Q: Which surface of the sensory histidine kinase AtoS, from Gammaproteobacteria, does this 71-residue minibinder cover?

Target: MAVIAIDRQGDVTTMNPAAEVITGYQRHELVGQPYSMLFDNTQFYSPVLDTLEHGTEHVALEISFPGRDRTIELSVTTSRIHNTHGEMIGALVIFSDLTARKRNPAPHGASRNASPHWVS

Starting binder: MKKLAVLKFYDSYVVFLIELDEDGNILSVKFVAFIDGNKLYVLSPLTEEELQEIIKFARENGIDIIEIKYN

In silico complex, binder last:
């Protein structure tokens, strides 16, 4: 599951490795740059812009993302980040590729019960 | 199922509680805490297990939480 954080000015402040894989951008290319490099389509409603401007949060909104090589269907979730005074200081963007990778992993791997916790 | 997502945001860490269904679809996301300096600010009720996970994450990143502040 990919994660990006965005400040009030709309600039990317961090992204995790899953976000690099899905978007095709490396962290050093995007941190400090406008999130519009990834998600904005000025002709259509942007869930990130709505969160930043109105504080509206979106859960599992399906969008088509124009990736570097091809269009990717994403599930996008947005949430507010605020300080101790309740002032919004940014937004969290969580997204996943809806094209499930066909993986039949060996029936093992990391512990399932210890693995469900997702930490960036 | 519930998960914690902890992300760096400038000089702080922000903590979200993510609720998932059986298929892994997100049902809800809530900003529940943040770490600034050596202090953990709790913005929504957390279980003891969730608190310990955040403290463990902080320690793994070189932060020893010395004070927990509640809203």
């Amino acid at each position: 599951m990919a994660v990006i954080a965005i400040d009030r000015q709309g600039d990317v402040t961090t992204m995790n490795p899953a976000a690099e894989v899905i978007t095709g951008y490396q962290r050093h290319e995007l941190v400090g740059q406008p999130y519009s490099m990834l998600f904005d389509n000025t002709q259509f409603y942007s869930p990130v812009l709505d969160t930043l401007e109105h504080g509206t949060e979106h859960v599992a909104l399906e969008i088509s993302f124009p990736g570097r090589d091809r269009t990717i269907e994403l599930s996008v979730t947005t949430s507010r980040i605020h300080n101790t005074h309740g002032e919004m200081i940014g937004a969290l963007v969580i997204f996943s590729d809806l094209t499930a990778r066909k993986r039949n992993p060996a029936p093992h791997g990391a512990s399932r019960n210890a693995s469900p916790h997702w930490v960036s | 199922m519930k998960k914690l997502a902890v992300l760096k945001f400038y000089d702080s860490y922000v903590v979200f509680l993510i609720e998932l269904d059986e298929d892994g679809n997100i049902l809800s996301v809530k900003f529940v805490a943040f770490i600034d300096g050596n202090k953990l600010y709790v913005l929504s009720p957390l279980t003891e297990e969730e608190l310990q996970e955040i403290i463990k994450f902080a320690r793994e990143n070189g932060i020893d939480i010395i004070e927990i502040k509640y809203n």

A: It covers a largely hydrophobic face of the target's strands, including V3, A5, I81, I89, L92 and I94, along with polar D7 and T13 and the tail around W118. Structures and binding outcomes here all come from computation, not experiment.

Q: Do L7Q and F34N together make it a better binder?

A: No, the prediction is a far worse one. Binder L7 rests against target V3 and L92, and binder F34 against target T84. With both made polar, the candidate has no reliable placement on the target. Lost hydrophobic contact is a plausible cause, but neither mutation can be blamed alone. The starting design stays.

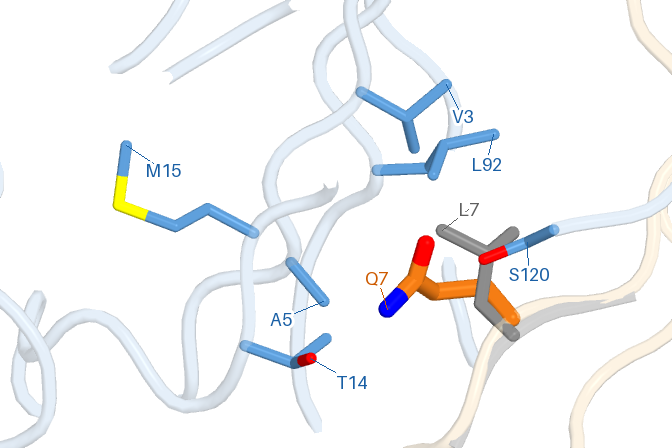
Binder L7Q overlaid on the earlier pose, with the old side chain gray, the new one orange and target residues, including V3, A5 and L92, blue. The close-ups each come from a single predicted structure, whose polar contacts are dashed; the text follows the consensus of the predictions, so the two can differ.

Q: Quick check on F9R with Y10N: gain, loss, or wash?

A: A large predicted loss. Binder F9, on the first strand, contacts target A5, D7, T13, I81 and I89, while binder Y10, in the following loop, hydrogen-bonds to target D7. Replacing both rings with a charged chain and a short amide leaves the binding position uncertain, so the new contacts are unknown.

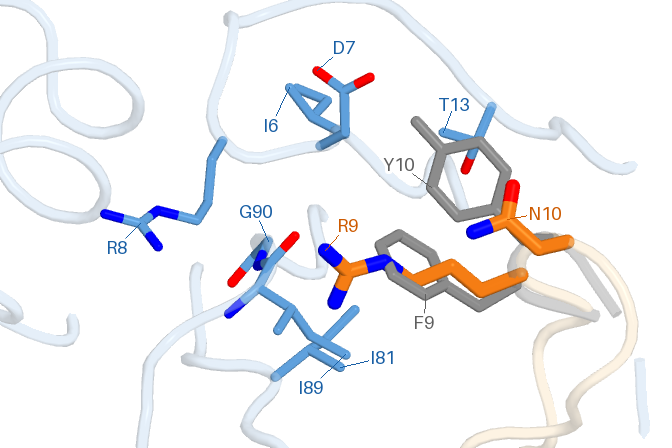
Binder F9R and Y10N overlaid on the earlier pose, near target D7, T13, I81 and I89.

Q: Choose one label for F9Y alone: beneficial, detrimental, or neutral.

A: Strongly detrimental, as modelled. Tyrosine keeps the ring and adds only a hydroxyl, yet no dependable complex emerges. The site between target A5, I81 and I89 may lack room or a hydrogen-bond partner for that group.

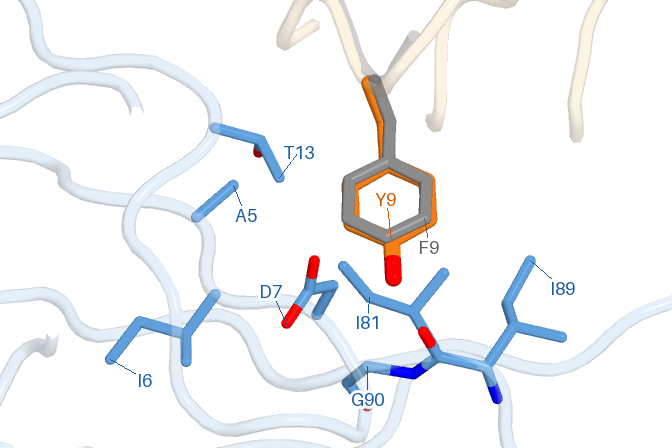
Binder F9Y overlaid on the earlier pose, among target A5, D7, T13, I81 and I89.

Q: Would K3I strengthen how the binder grips the target?

A: No, it is expected to weaken the grip. Binder K3, early in the first strand, lies against target W118, whereas the isoleucine candidate cannot be placed with certainty. Lysine's long, positively charged chain may suit the tryptophan ring better than a short, branched one.

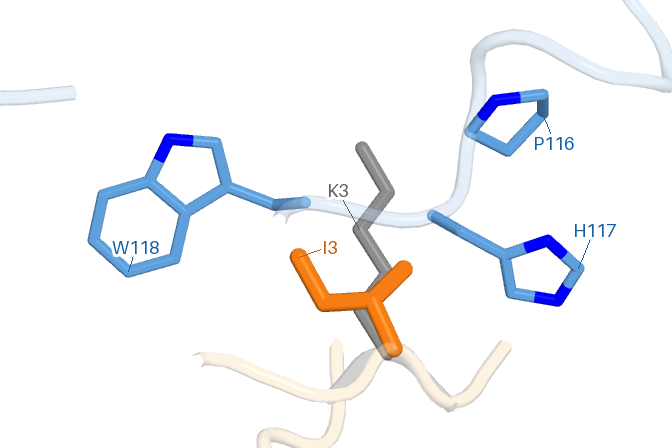
Binder K3I overlaid on the earlier pose, beside target P116, H117 and W118.

Q: Does I18L make this a better binder?

A: Yes, it is predicted to. On the second strand, binder I18 contacts target I94 and W118; leucine keeps I94 and trades W118 for target M1. Moving the side chain's branch outward may improve the fit, although contacts also change elsewhere, with binder V6 and E53 reaching target P116. This candidate becomes the best design so far.

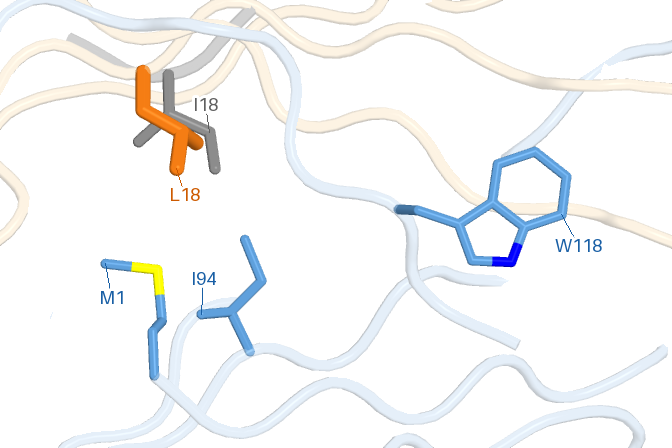
Binder I18L with target M1, I94 and W118.

Q: On top of that, is A5L a gain, a loss, or a wash?

A: A large computed gain. Binder A5, on the first strand, only grazes target H117. Leucine reaches target V3, L92 and I94 as well as H117, probably filling hydrophobic space that a methyl group leaves empty. A5L is carried forward with I18L.

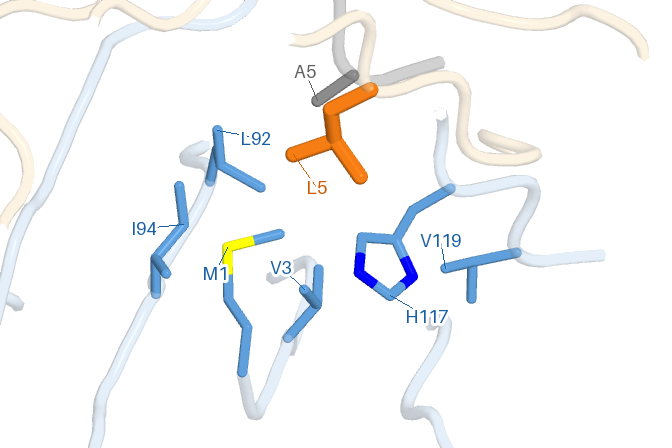
Binder A5L with target V3, L92, I94 and H117.

Q: Which label fits F16E: beneficial, detrimental, or neutral?

A: Detrimental, by a wide predicted margin. Binder F16, on the second strand, sits against target I81 and L92. Glutamate keeps the L92 contact and hydrogen-bonds to target S79, but loses I81, and the binder shifts. The new bond apparently cannot repay the cost of putting a charge against hydrophobic side chains.

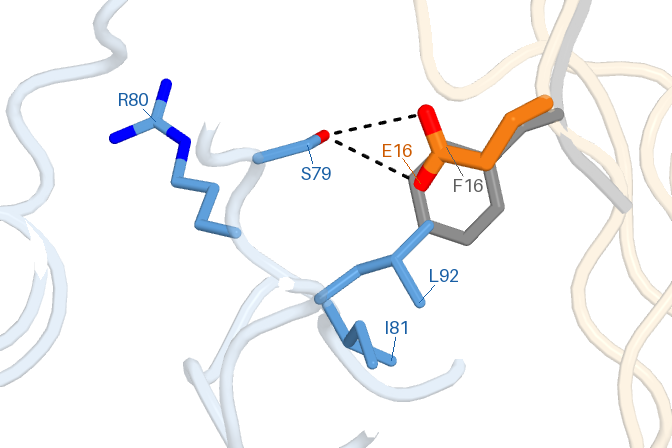
Binder F16E with target S79, I81 and L92.

Q: Would L5N strengthen the grip?

A: No, the modelled grip is far weaker. Asparagine holds none of leucine's contacts with target V3, L92, I94 and H117. The binder moves, and its L4 and V6 lose backbone hydrogen bonds to target H117. Since the two side chains are broadly similar in shape, polarity is the likely problem.

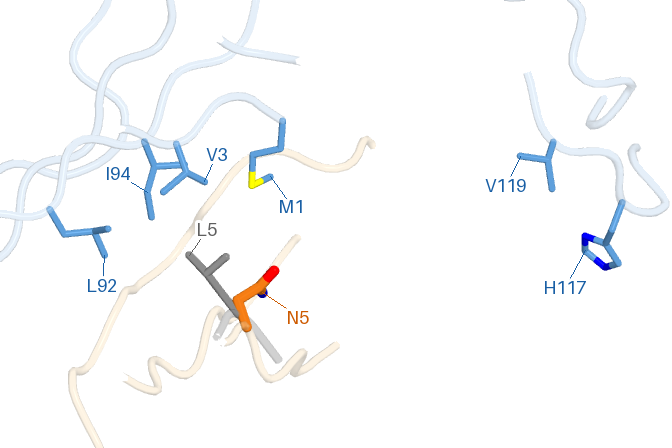
Binder L5N with target V3, L92, I94 and H117.

Q: Do V6P and F9H make a better binder?

A: No, a far worse one is predicted. Binder V6 touches target W118 and forms backbone hydrogen bonds with target H117 and V119, while binder F9 occupies the site around target I81 and I89. The candidate has no trustworthy bound arrangement. Proline lacks the backbone NH used in strand pairing, and histidine is smaller and more polar than phenylalanine, so either or both could be responsible.

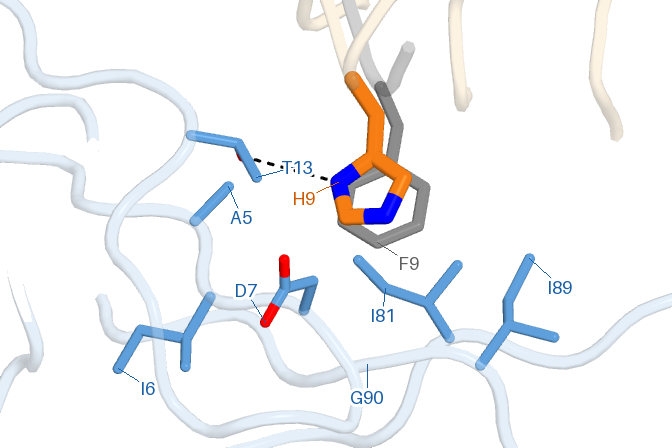
Binder F9H with target A5, D7, T13, I81 and I89.

Q: Quick check on L5I: gain, loss, or wash?

A: A predicted loss. Where leucine nestles against target V3, L92, I94 and H117, isoleucine only brushes target M1, V3, I94 and H117. Both are hydrophobic and equal in size, which suggests that branching next to the backbone fills this space less well. Leucine stays.

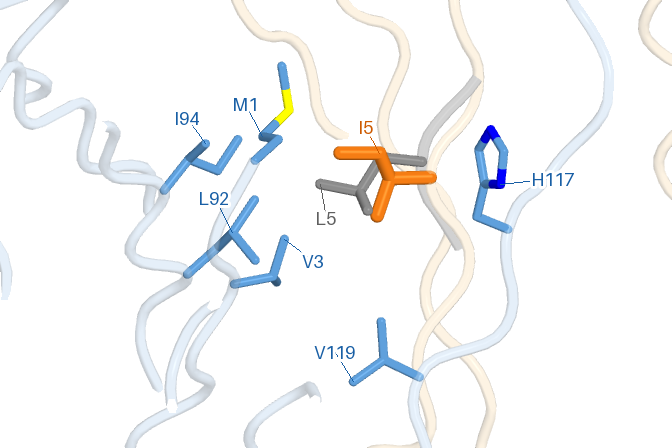
Binder L5I with target M1, V3, L92, I94 and H117.

Q: Is L18Q beneficial, detrimental, or neutral?

A: Severely detrimental in the prediction. Binder L18 contacts target M1 and I94, and with glutamine there is no convincing placement of the binder. Those nonpolar neighbours probably accommodate leucine or isoleucine far more readily than an amide that needs hydrogen bonds.

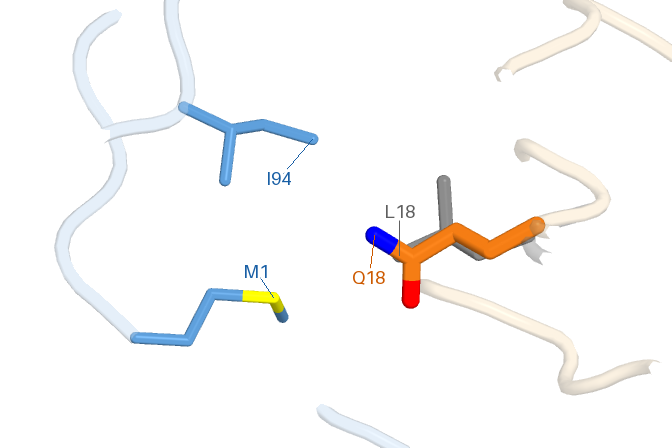
Binder L18Q overlaid on the earlier pose, beside target M1 and I94.

Q: Would Y10R with V29Y tighten the binder's hold?

A: No, the expected hold is much weaker. Binder Y10 hydrogen-bonds to target D7 and leans on target T13, while binder V29, on the third strand, meets target T77 and S79. Arginine could in principle pair with aspartate, but the candidate's position is too uncertain to show that. Losing one ring or crowding in the other might explain the result.

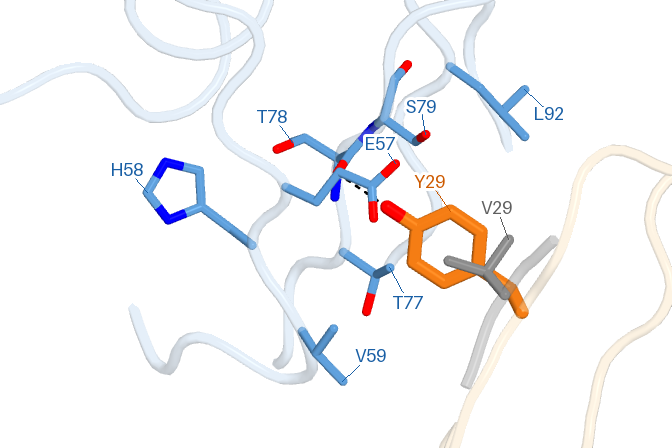
Binder V29Y with target E57, V59, T77 and S79.

Q: Do L7V and F34I make this a better binder?

A: Yes, according to the prediction. Binder L7 contacts target A5, L92 and V119, and valine retains only L92. On the third strand, binder I34 keeps phenylalanine's contact with target T84 and adds target N83. Other contacts disappear, including that of binder F16 with target I81, so contacts alone do not explain the gain. Both new residues favor strands, which may help, but neither earns separate credit. Both join the best design so far.

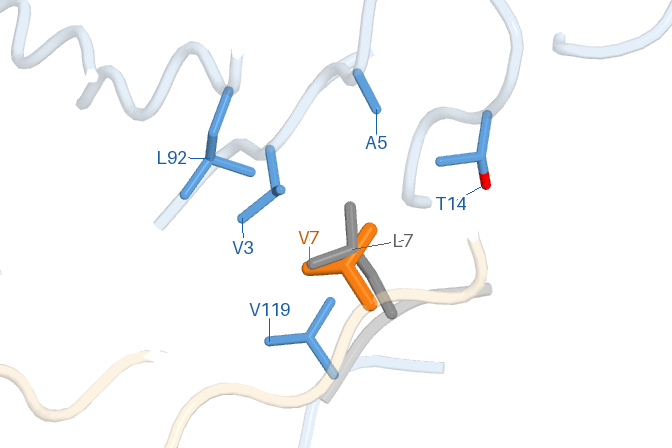
Binder L7V with target A5, L92 and V119.

Q: F9L with D36S: gain, loss, or wash?

A: A large modelled loss. Binder F9 spans target A5, I6, D7, T13, I81 and I89, whereas leucine reaches only I81, and binder Y10 loses its hydrogen bond to target D7. Binder position 36 just skims target T84 with either residue. That points toward F9L, though the pairing prevents a firm attribution.

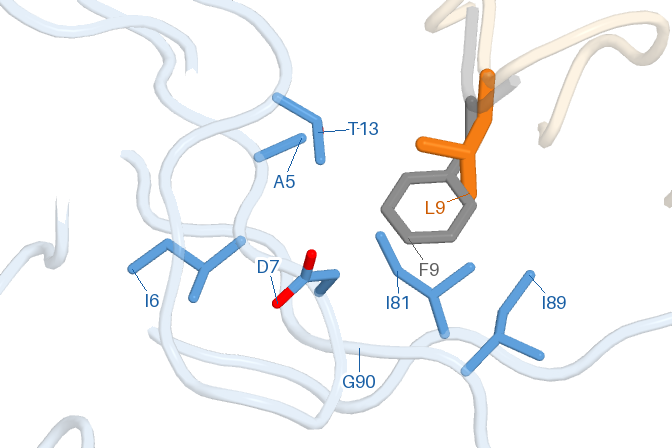
Binder F9L with target A5, I6, D7, T13, I81 and I89.

Q: Choose a label for S28L: beneficial, detrimental, or neutral.

A: Detrimental, as computed. At this position on the binder's third strand, serine and leucine alike make only glancing contact with target V59. The contacts do not account for the decline.

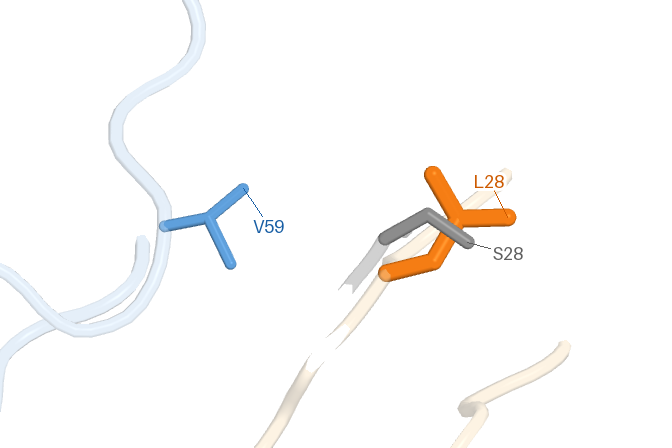
Binder S28L beside target V59.

Q: Would V6I with K69E strengthen the grip?

A: No, predicted binding stays roughly where it is. Binder V6 rests on target W118, while isoleucine instead shows a backbone hydrogen bond with target H117. Binder position 69, on the fifth strand, has no lasting target contact with either charge. Neither mutation is kept.

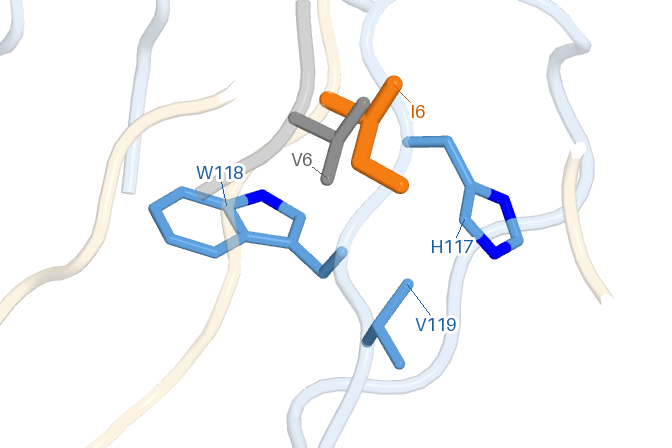
Binder V6I with target H117, W118 and V119.

Q: Which design comes out best overall?

A: The one carrying A5L, L7V, I18L and F34I. Its interface is confidently modelled, and its predicted binding is far better than the starting design's.

Its sequence: MKKLLVVKFYDSYVVFLLELDEDGNILSVKFVAIIDGNKLYVLSPLTEEELQEIIKFARENGIDIIEIKYN

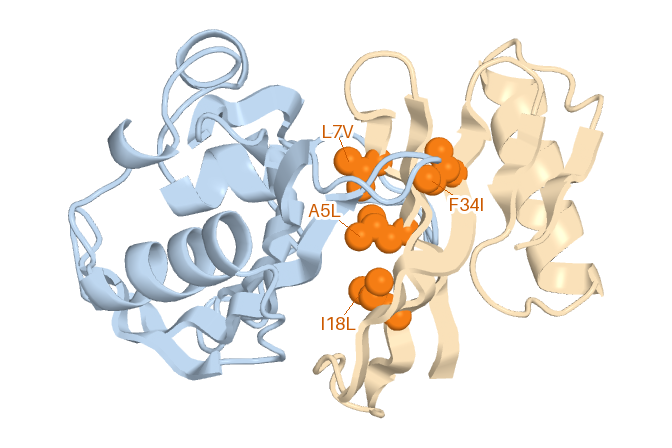
The whole final complex, with the target pale blue, the binder pale orange and the side chains from A5L, L7V, I18L and F34I as orange spheres.

Q: So what does this target want from a binder?

A: The predictions favor closely fitted hydrophobic side chains on the binder's first two strands. Leucine is preferred over isoleucine both at position 5, against target V3 and I94, and at 18, against target M1 and I94. Phenylalanine is favored at 9, beside target I81 and I89, and at 16, over target L92. Binder K3 fares better than isoleucine. With support only from paired mutations, the predictions also favor binder Y10 for its hydrogen bond to target D7, valine or isoleucine at 6 along the target's tail, and binder V7 together with I34.

They disfavor amides at binder positions 5 and 18, a negative charge at 16, leucine at 28, and even an added hydroxyl at 9. Proline at 6 is also suspect. On this face, a side chain's shape appears to matter along with its hydrophobicity.